# Designing a minibinder against the bacterial ribonuclease P protein

The protein component of bacterial ribonuclease P presents a surface rich in arginine and lysine, interrupted by aromatic rings and small nonpolar residues. Such a site poses a problem of balance. Acidic side chains can pair with its charges, but they are costly to strip of water, while nonpolar side chains must match the shape of the surface they cover.

Target sequence: MDSHAESQSDKKFVYRRRHRLSGGAQFAAVFEAKLRKSRGVITVFLLATEHDEHRLGLSVGRRVGNAVVRGRFKRMMREVFRHQRTEFPVPNAGGAYDIVITTRKHDALSVEEYSKLVVEAVEAAHRIHEKRAGR

Starting binder, 91 residues: GEDEEDEDVESTPEQRRMYRRLYRYFRRFMRERGYSRAERRAGRIIFRQAVDMGMDAEDAIDFFFNNFFGGDDDDDDYDEAYRRAYRAFFR

Modelled complex:
């Protein structure tokens, strides 16, 4: 069996099961860290972990829109994560972040616009994390 | 500034009464469905996050069940639980 989906560029731009947060306990752990930042319609929550890679959870409730609207938003966020996974900051002490993204009802944006908001929010939350650590 | 933590929203006395009613309902929901102690703790943390963000009752109900079930829209238990909470609180 030949599965040649992986190349160096493919490794940089992947989103796989190991990168996925799911379930109430994992979401709760991220919320409990109390590390959140908003940019426009995007709110991110971060939890510093000892894991080697960032993970993504999507918290998109029914009040955001119908199934089509929510599905598109989730696909956009996975696309952003796929392209930014290796570029998001990591905790200075080592490890990676668990990242939960949520939003509110809004007119759809482009993936480029979403990427800007997400990256800025993650970087801001990362700076707060480092400030708490006394760095 | 942009690097400051997002601030929690201070609740009014009326909001605190609403949140107490909501939490009593969510706690009963979790116990009646037989969720473990760890799962119930997760639910409590999720609910507190909604309170810290100053959510109204409709948003808090949506936030609680969405995150408690991990965002799974196809869960029949999710749909039943959401509708029952909505009806109980708004009637």
């Amino acid at each position: 069996m030949d599965s040649h989906a992986e190349s160096q560029s493919d490794k940089k731009f992947v989103y796989r099961r190991r990168h996925r947060l799911s379930g109430g306990a994992q979401f709760a752990a991220v919320f409990e860290a109390k590390l959140r930042k908003s940019r426009g319609v995007i709110t991110v929550f971060l939890l510093a972990t000892e894991h080697d890679e960032h993970r993504l959870g999507l918290s998109v409730g029914r009040r955001v829109g119908n199934a089509v609207v929510r599905g598109r938003f989730k696909r956009m966020m996975r696309e952003v994560f796929r392209h930014q996974r290796t570029e998001f900051p990591v905790p200075n002490a080592g490890g990676a972040y668990d990242i939960v993204i949520t939003t509110r009802k809004h007119d759809a944006l482009s993936v480029e616009e979403y990427s800007k908001l997400v990256v800025e929010a993650v970087e801001a939350a990362h700076r707060i994390h480092e400030k708490r650590a006394g760095r | 500034g942009e690097d400051e933590e997002d601030e929690d929203v201070e609740s009014t006395p009326e909001q605190r009464r609403m949140y107490r009613r909501l939490y009593r309902y969510f706690r009963r929901f979790m116990r009646e469905r037989g969720y473990s102690r760890a799962e119930r703790r997760a639910g409590r943390i999720i609910f507190r996050q909604a309170v810290d963000m100053g959510m109204d009752a409709e948003d808090a109900i949506d936030f609680f069940f969405n995150n408690f079930f991990g965002g799974d829209d196809d869960d029949d238990d999710y749909d039943e639980a959401y509708r029952r909470a909505y009806r109980a609180f708004f009637r």

All structures and changes in binding described here were computed, and none was confirmed by experiment. The starting binder laid its acidic N-terminal tail along a target strand and met the rest of the site with its second, third and fourth helices. Each design carried several binder substitutions and was compared with the parent, the best sequence up to that point.

## 1. Asp62Glu, Asn66His and Phe68Leu

These substitutions, compared with the parent, were predicted to reduce affinity. Asp62, in the binder's third helix, had hydrogen-bonded to the backbone of target Arg62 and Arg63, whereas the longer glutamate held only Arg62. His66 exchanged a hydrogen bond with target Ser59 for one with the Val60 backbone, and position 68 remained marginal. Disturbed hydrogen bonding may explain the loss, and the parent was retained.

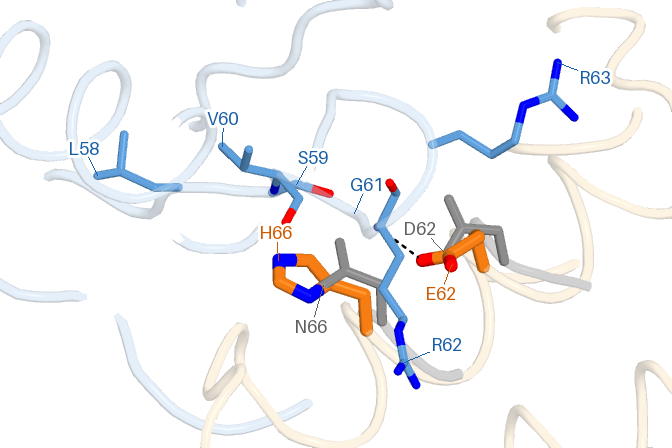
Asp62Glu and Asn66His near target Ser59 to Arg63, with old side chains in gray, new ones in orange and target residues in blue. These views use one predicted model apiece and draw its polar contacts as dashes; the text goes by what most predictions agree on, which may be fewer bonds.

## 2. Ile45Glu, Ile46Leu and Asn67Ile

In this design, predicted binding was far weaker than in the parent, which was kept. The isoleucines of the binder's second helix had covered target Ala28, Phe31 and Glu32, while Asn67 had lain against Phe27 and Phe31 and hydrogen-bonded to Ser59. No reliable pose emerged for the variant, so any explanation is tentative, but Glu45 would have brought a like charge beside target Glu32.

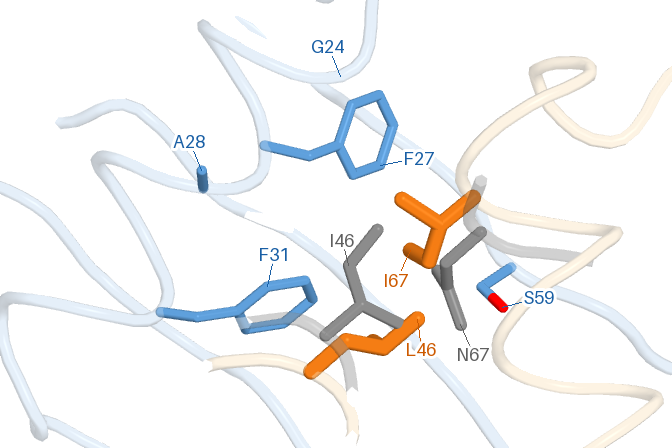
Asn67Ile and Ile46Leu with target Phe27, Ala28, Phe31 and Ser59.

## 3. Asp3Ser, Met53Phe and Glu58Tyr

When these substitutions were introduced, the predicted verdict was impaired binding, and they were discarded. Ser3 gave up the tail's salt bridge with target Arg127. Tyr58 still lay against target Arg63 but could not pair with its charge, and Phe53 contacted target Arg36 where methionine had met Phe45. Lost charge pairing and displaced packing were both plausible causes.

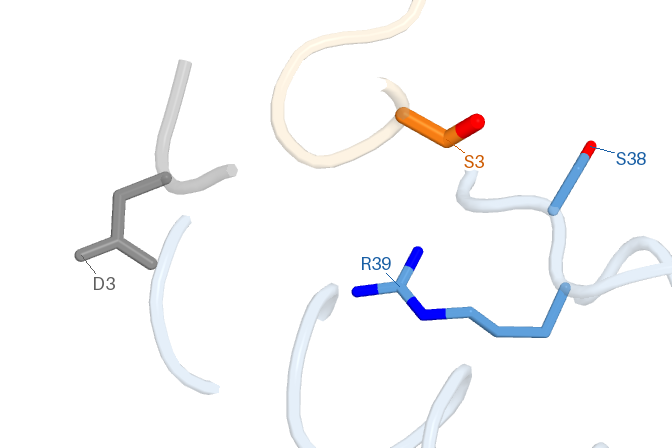
Asp3Ser near target Ser38 and Arg39, with the old binder laid onto the new pose.

## 4. Arg41His, Ile46Val and Met53Tyr

This combination was predicted to reduce affinity greatly, leaving the parent in place. The shorter, largely neutral His41 lost the salt bridge with target Glu32. Val46 still reached target Ala28 and Phe31 with one carbon fewer, and Tyr53 added target Arg36 to its contact with Phe45. Binder Gln49 also left target Phe45, and Asn67 left Phe27, suggesting looser packing over the aromatic patch.

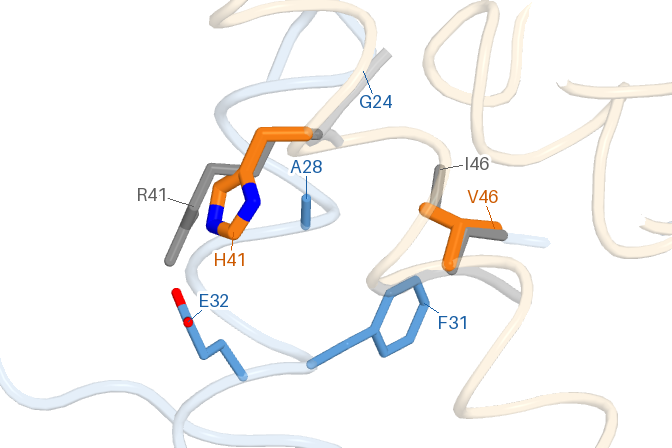
Ile46Val and Arg41His with target Ala28, Phe31 and Glu32.

## 5. Asp3Gln, Arg41Lys and Asp59Tyr

Here, modelled binding was about as strong as in the parent. Gln3 lost the salt bridge with target Arg127, Lys41 only grazed target Glu32, and Tyr59 rested on target Arg63 without pairing with it. These salt bridges therefore appeared dispensable, perhaps because exposed ion pairs gain little over contact with water. The substitutions were not adopted.

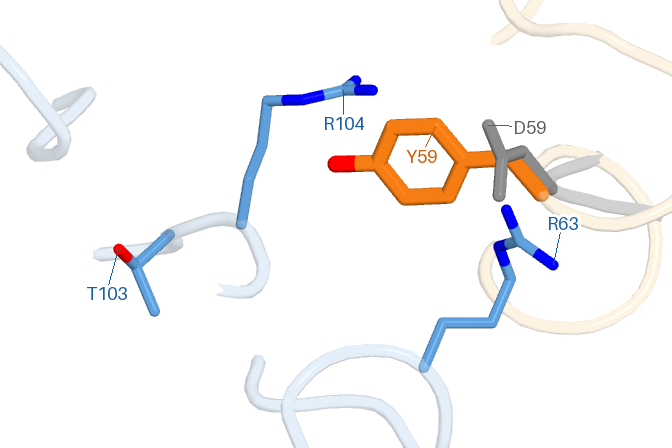
Asp59Tyr with target Arg63, Thr103 and Arg104.

## 6. Glu5Ala, Glu7Pro and Phe69Tyr

With these substitutions, the computed verdict was improved binding, and the design became the parent. Ala5 surrendered contacts with target Ile128 and Arg132 and sat lightly beside the strand at Leu35. Pro7 preserved a backbone hydrogen bond to target Arg36, while Tyr69, like the phenylalanine, made no lasting contact.

Binder Asp6 gained a backbone-to-backbone hydrogen bond with target Arg36, Asp8 a salt bridge with Lys34, and Gly71 a backbone hydrogen bond to Lys74. A small residue and a rigid proline may have settled the tail against the strand, although neither was tested alone.

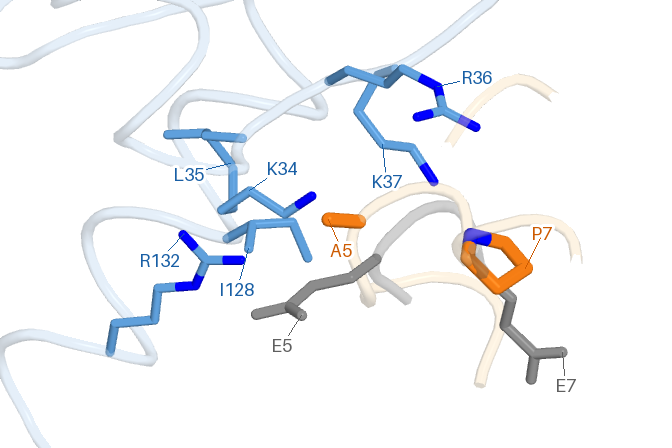
Glu5Ala and Glu7Pro with target Lys34 to Lys37, Ile128 and Arg132.

## 7. Asp3Glu, Asp6Gln and Gly71Asp

Relative to the new parent, this set was predicted to lower affinity and was rejected. Gln6 lost the salt bridge with target Lys37 and the hydrogen bonds to the backbone of Arg36 and Ser38. Glu3 moved from target Lys131 to Lys37 and Arg39. In the loop after the third helix, Asp71 paired with target Lys74 and Arg78, but binder Asp73 lost Arg70 and Lys74. The new ion pairs apparently did not repay the contacts that were lost.

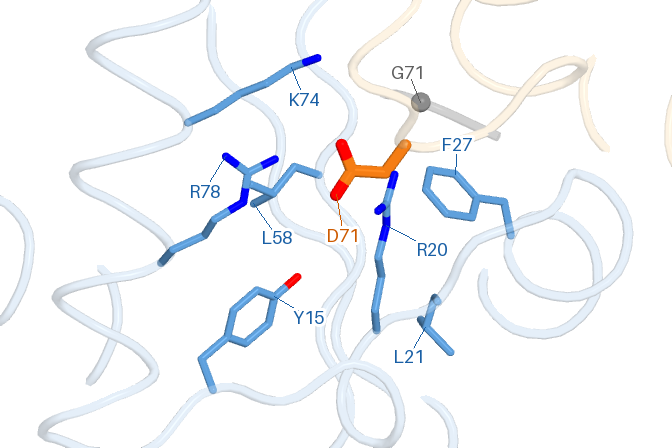
Gly71Asp with target Arg20, Lys74 and Arg78.

## 8. Arg16Gln, Asn66Ala and Asp73Glu

In this variant, predicted binding was stronger than in the parent, and all three substitutions were carried forward. Glu73 kept the salt bridges with target Arg70 and Lys74 and added a backbone hydrogen bond to Arg62. Ala66 gave up the hydrogen bond to target Ser59 and only brushed that segment, but alanine favors helices and is cheap to desolvate. Position 16, in the first helix, made no lasting contact, though removing its positive charge may have eased repulsion from the basic target. The individual contributions remained unresolved.

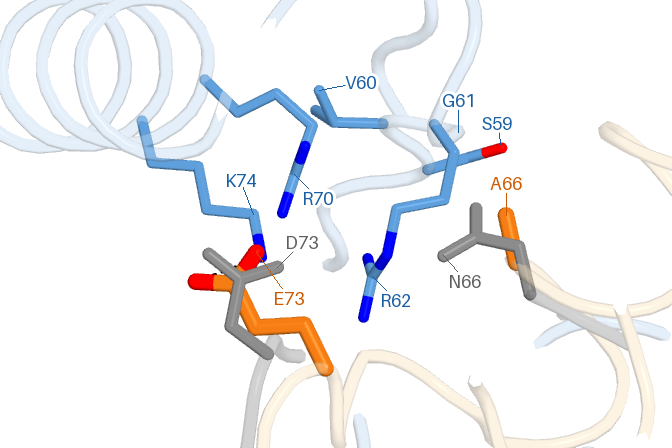
Asp73Glu and Asn66Ala with target Ser59 to Arg62, Arg70 and Lys74.

## 9. Ala5Asp, Ala42Asp and Gln49Met

Introducing these substitutions gave a predicted verdict of severe impairment, so the parent stood. Asp5 left target Leu35 to pair with Arg132, and binder Asp8 lost target Lys34, partly undoing the arrangement of design 6. Asp42 pressed a carboxylate against target Ala25 and Ala28, which offered no compensating charge and probably made its burial costly. Met49 kept target Phe31 and Phe45 and added Arg36.

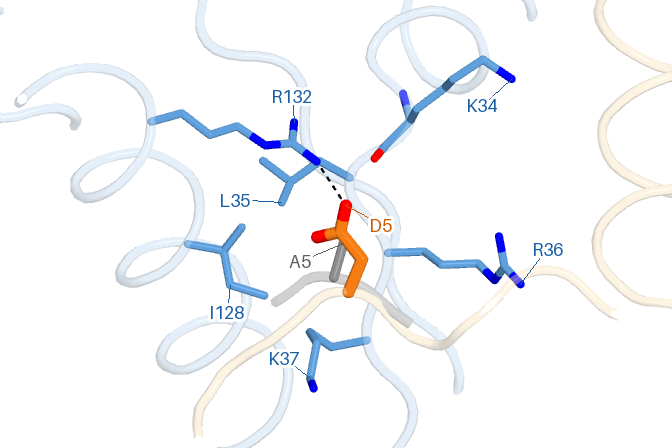
Ala5Asp with target Lys34 to Lys37, Ile128 and Arg132.

## 10. Val51Ala, Glu73Asp and Arg83Tyr

These changes were predicted to roughly preserve affinity and were not carried forward. Positions 51 and 83 had no persistent target contact before or after. Asp73 retained the interactions of the glutamate and added a salt bridge with target Arg62. Either acid thus seemed adequate here, suggesting that the extra length of Glu73 did not by itself explain design 8.

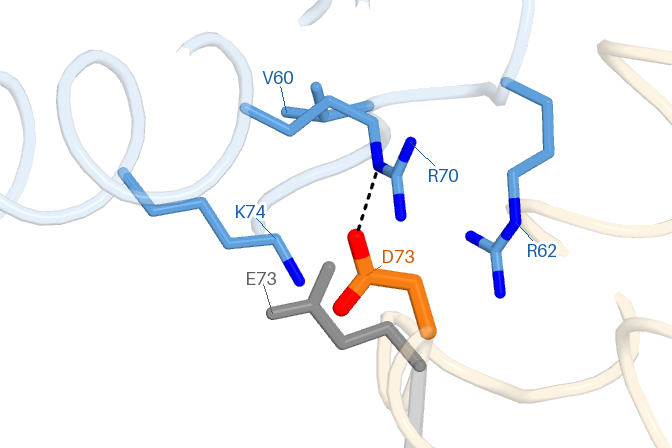
Glu73Asp with target Arg62, Arg70 and Lys74.

## 11. Ile45Val, Phe63Ile and Asp79Ser

Modelled binding in this design was much weaker than in the parent, which was retained. Val45 still met target Ala28 and Glu32, but Ile63 contacted target Ser59 and Val60 where the phenylalanine had lain against Phe31. Ser79, in the fourth helix, lost the salt bridge with target Arg62, and binder Glu58 released Arg63. Losing aromatic packing together with these charge pairs probably accounted for the decline.

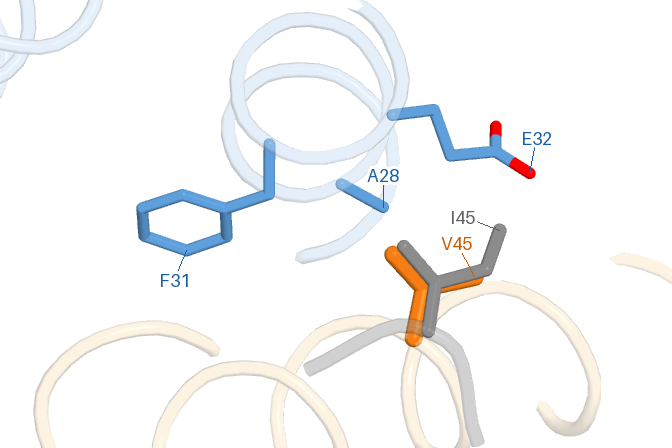
Ile45Val with target Ala28, Phe31 and Glu32.

## 12. Asp3Asn, Phe68Arg and Glu73Val

The computed verdict on these substitutions was a large impairment, and they were dropped. Val73 could not pair with target Arg70 or Lys74, and the backbone hydrogen bond to Arg62 also disappeared. Arg68 stayed at the margin near target Gly24 but brought positive charge toward a basic protein. Position 3 remained peripheral, making the other two changes the likelier causes.

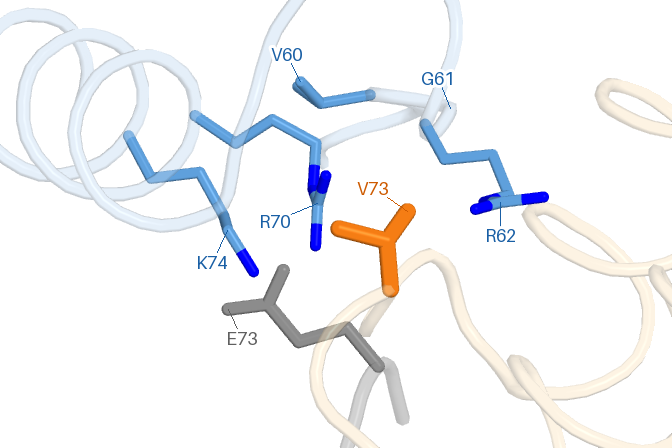
Glu73Val with target Arg62, Arg70 and Lys74.

## 13. Ile45Phe, Ala66Ser and Tyr82Pro

Compared with the parent, this design was predicted to reduce affinity sharply and was set aside. Phe45 kept target Glu32 but lost Ala28, and Ser66 remained in slight contact with target Ser59 and Gly61. Pro82 lost most of the tyrosine's packing on target Arg62 and may have distorted the fourth helix. Consistent with this, binder Arg83 came close to the like charge of target Arg62, while Glu73 lost Arg62 and Arg70.

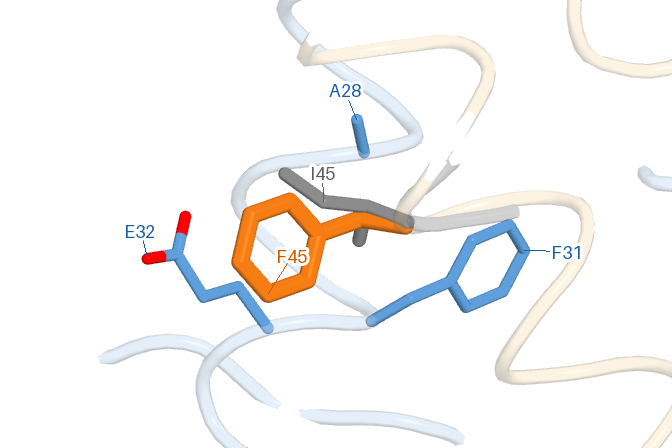
Ile45Phe with target Ala28, Phe31 and Glu32.

## 14. Asp62Asn, Asn67Leu and Gly71Ala

In this variant, expected binding was far weaker than in the parent, which again stood. Asn62 held the backbone of target Arg62 but not Arg63, as might follow from replacing a carboxylate with a neutral amide. Leu67 kept target Phe27 and Phe31 but could not hydrogen-bond to Ser59. Ala71 gained contacts with target Leu58 and Lys74, yet nearby binder Glu73 lost Arg62 and Arg70. Added nonpolar contact apparently failed to replace the polar interactions.

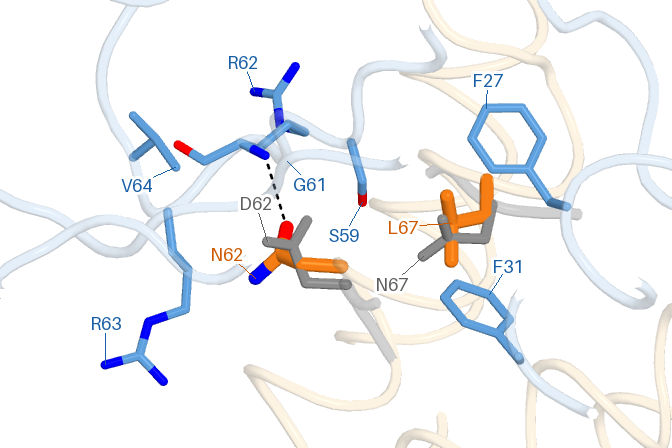
Asp62Asn and Asn67Leu with target Phe27, Phe31, Ser59, Arg62 and Arg63.

## 15. Glu2Gly, Asp8Ser and Asp62Glu

With these substitutions, the predicted verdict was severely impaired binding, and none was kept. Gly2 lost the salt bridge with target Arg39, and Ser8 lost those with Lys34 and Arg36. Unlike in design 1, Glu62 held the backbone of both target Arg62 and Arg63, although it lost Gly61. Removing acids from both ends of the strand-binding segment was therefore a likely contributor.

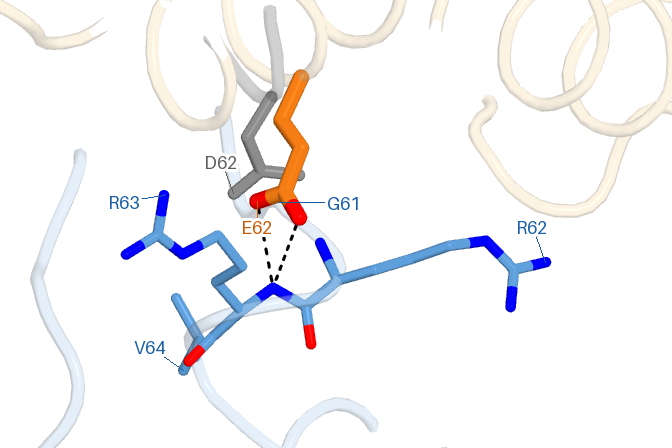
Asp62Glu with target Gly61 to Val64.

## 16. Glu2Gln, Ile45Trp and Gly71Leu

This set was predicted to reduce affinity greatly and was not retained. Gln2 lost the salt bridge with target Arg39, and Leu71 lost even the glycine's faint contacts. Trp45 still covered target Ala28 and Glu32, but its bulk may have shifted the binder, since binder Asp62 lost target Gly61 and the Arg63 backbone, and Asp8 lost Arg36.

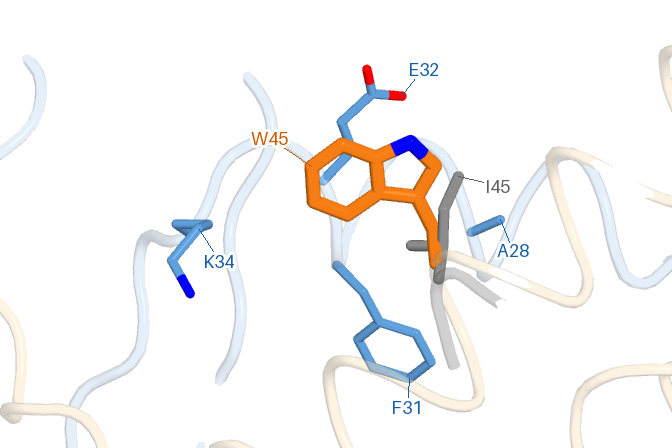
Ile45Trp with target Ala28, Phe31, Glu32 and Lys34.

## The final binder and the requirements of the site

Design 8 was the best overall, with a confidently modelled interface and stronger predicted binding than the starting binder. It carried Glu5Ala, Glu7Pro, Arg16Gln, Asn66Ala, Phe69Tyr and Asp73Glu.

Final sequence: GEDEADPDVESTPEQQRMYRRLYRYFRRFMRERGYSRAERRAGRIIFRQAVDMGMDAEDAIDFFFANFYGGDEDDDDYDEAYRRAYRAFFR

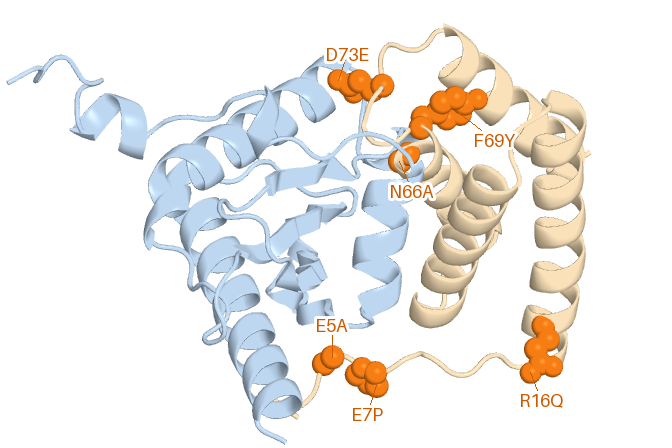
The final complex, with the target in pale blue, the binder in pale orange and side chains that differ from the start as orange spheres.

Because substitutions were made in groups, preferences at single positions remained inferences. Along the target strand, the predictions favored acids at binder positions 2, 6 and 8, accompanied by a small Ala5 and a rigid Pro7. Over target Phe27, Ala28 and Phe31, they favored isoleucine at binder positions 45 and 46 and an aromatic ring at 63, flanked by Gln49, Met53 and an Asn67 able to hydrogen-bond to target Ser59.

Around target Arg62 and Arg63, the predictions favored binder Asp62 against the backbone, supported by Glu58, Asp79 and Tyr82, with a small Ala66 nearby. Either acid at binder position 73 suited target Arg70 and Lys74, whereas the salt bridges from binder positions 3, 41 and 59 appeared expendable. The predictions disfavored designs that removed the other acids, added positive charge, placed carboxylates against the target's nonpolar patch, put bulky rings at position 45, replaced Gly71 or introduced proline into the fourth helix.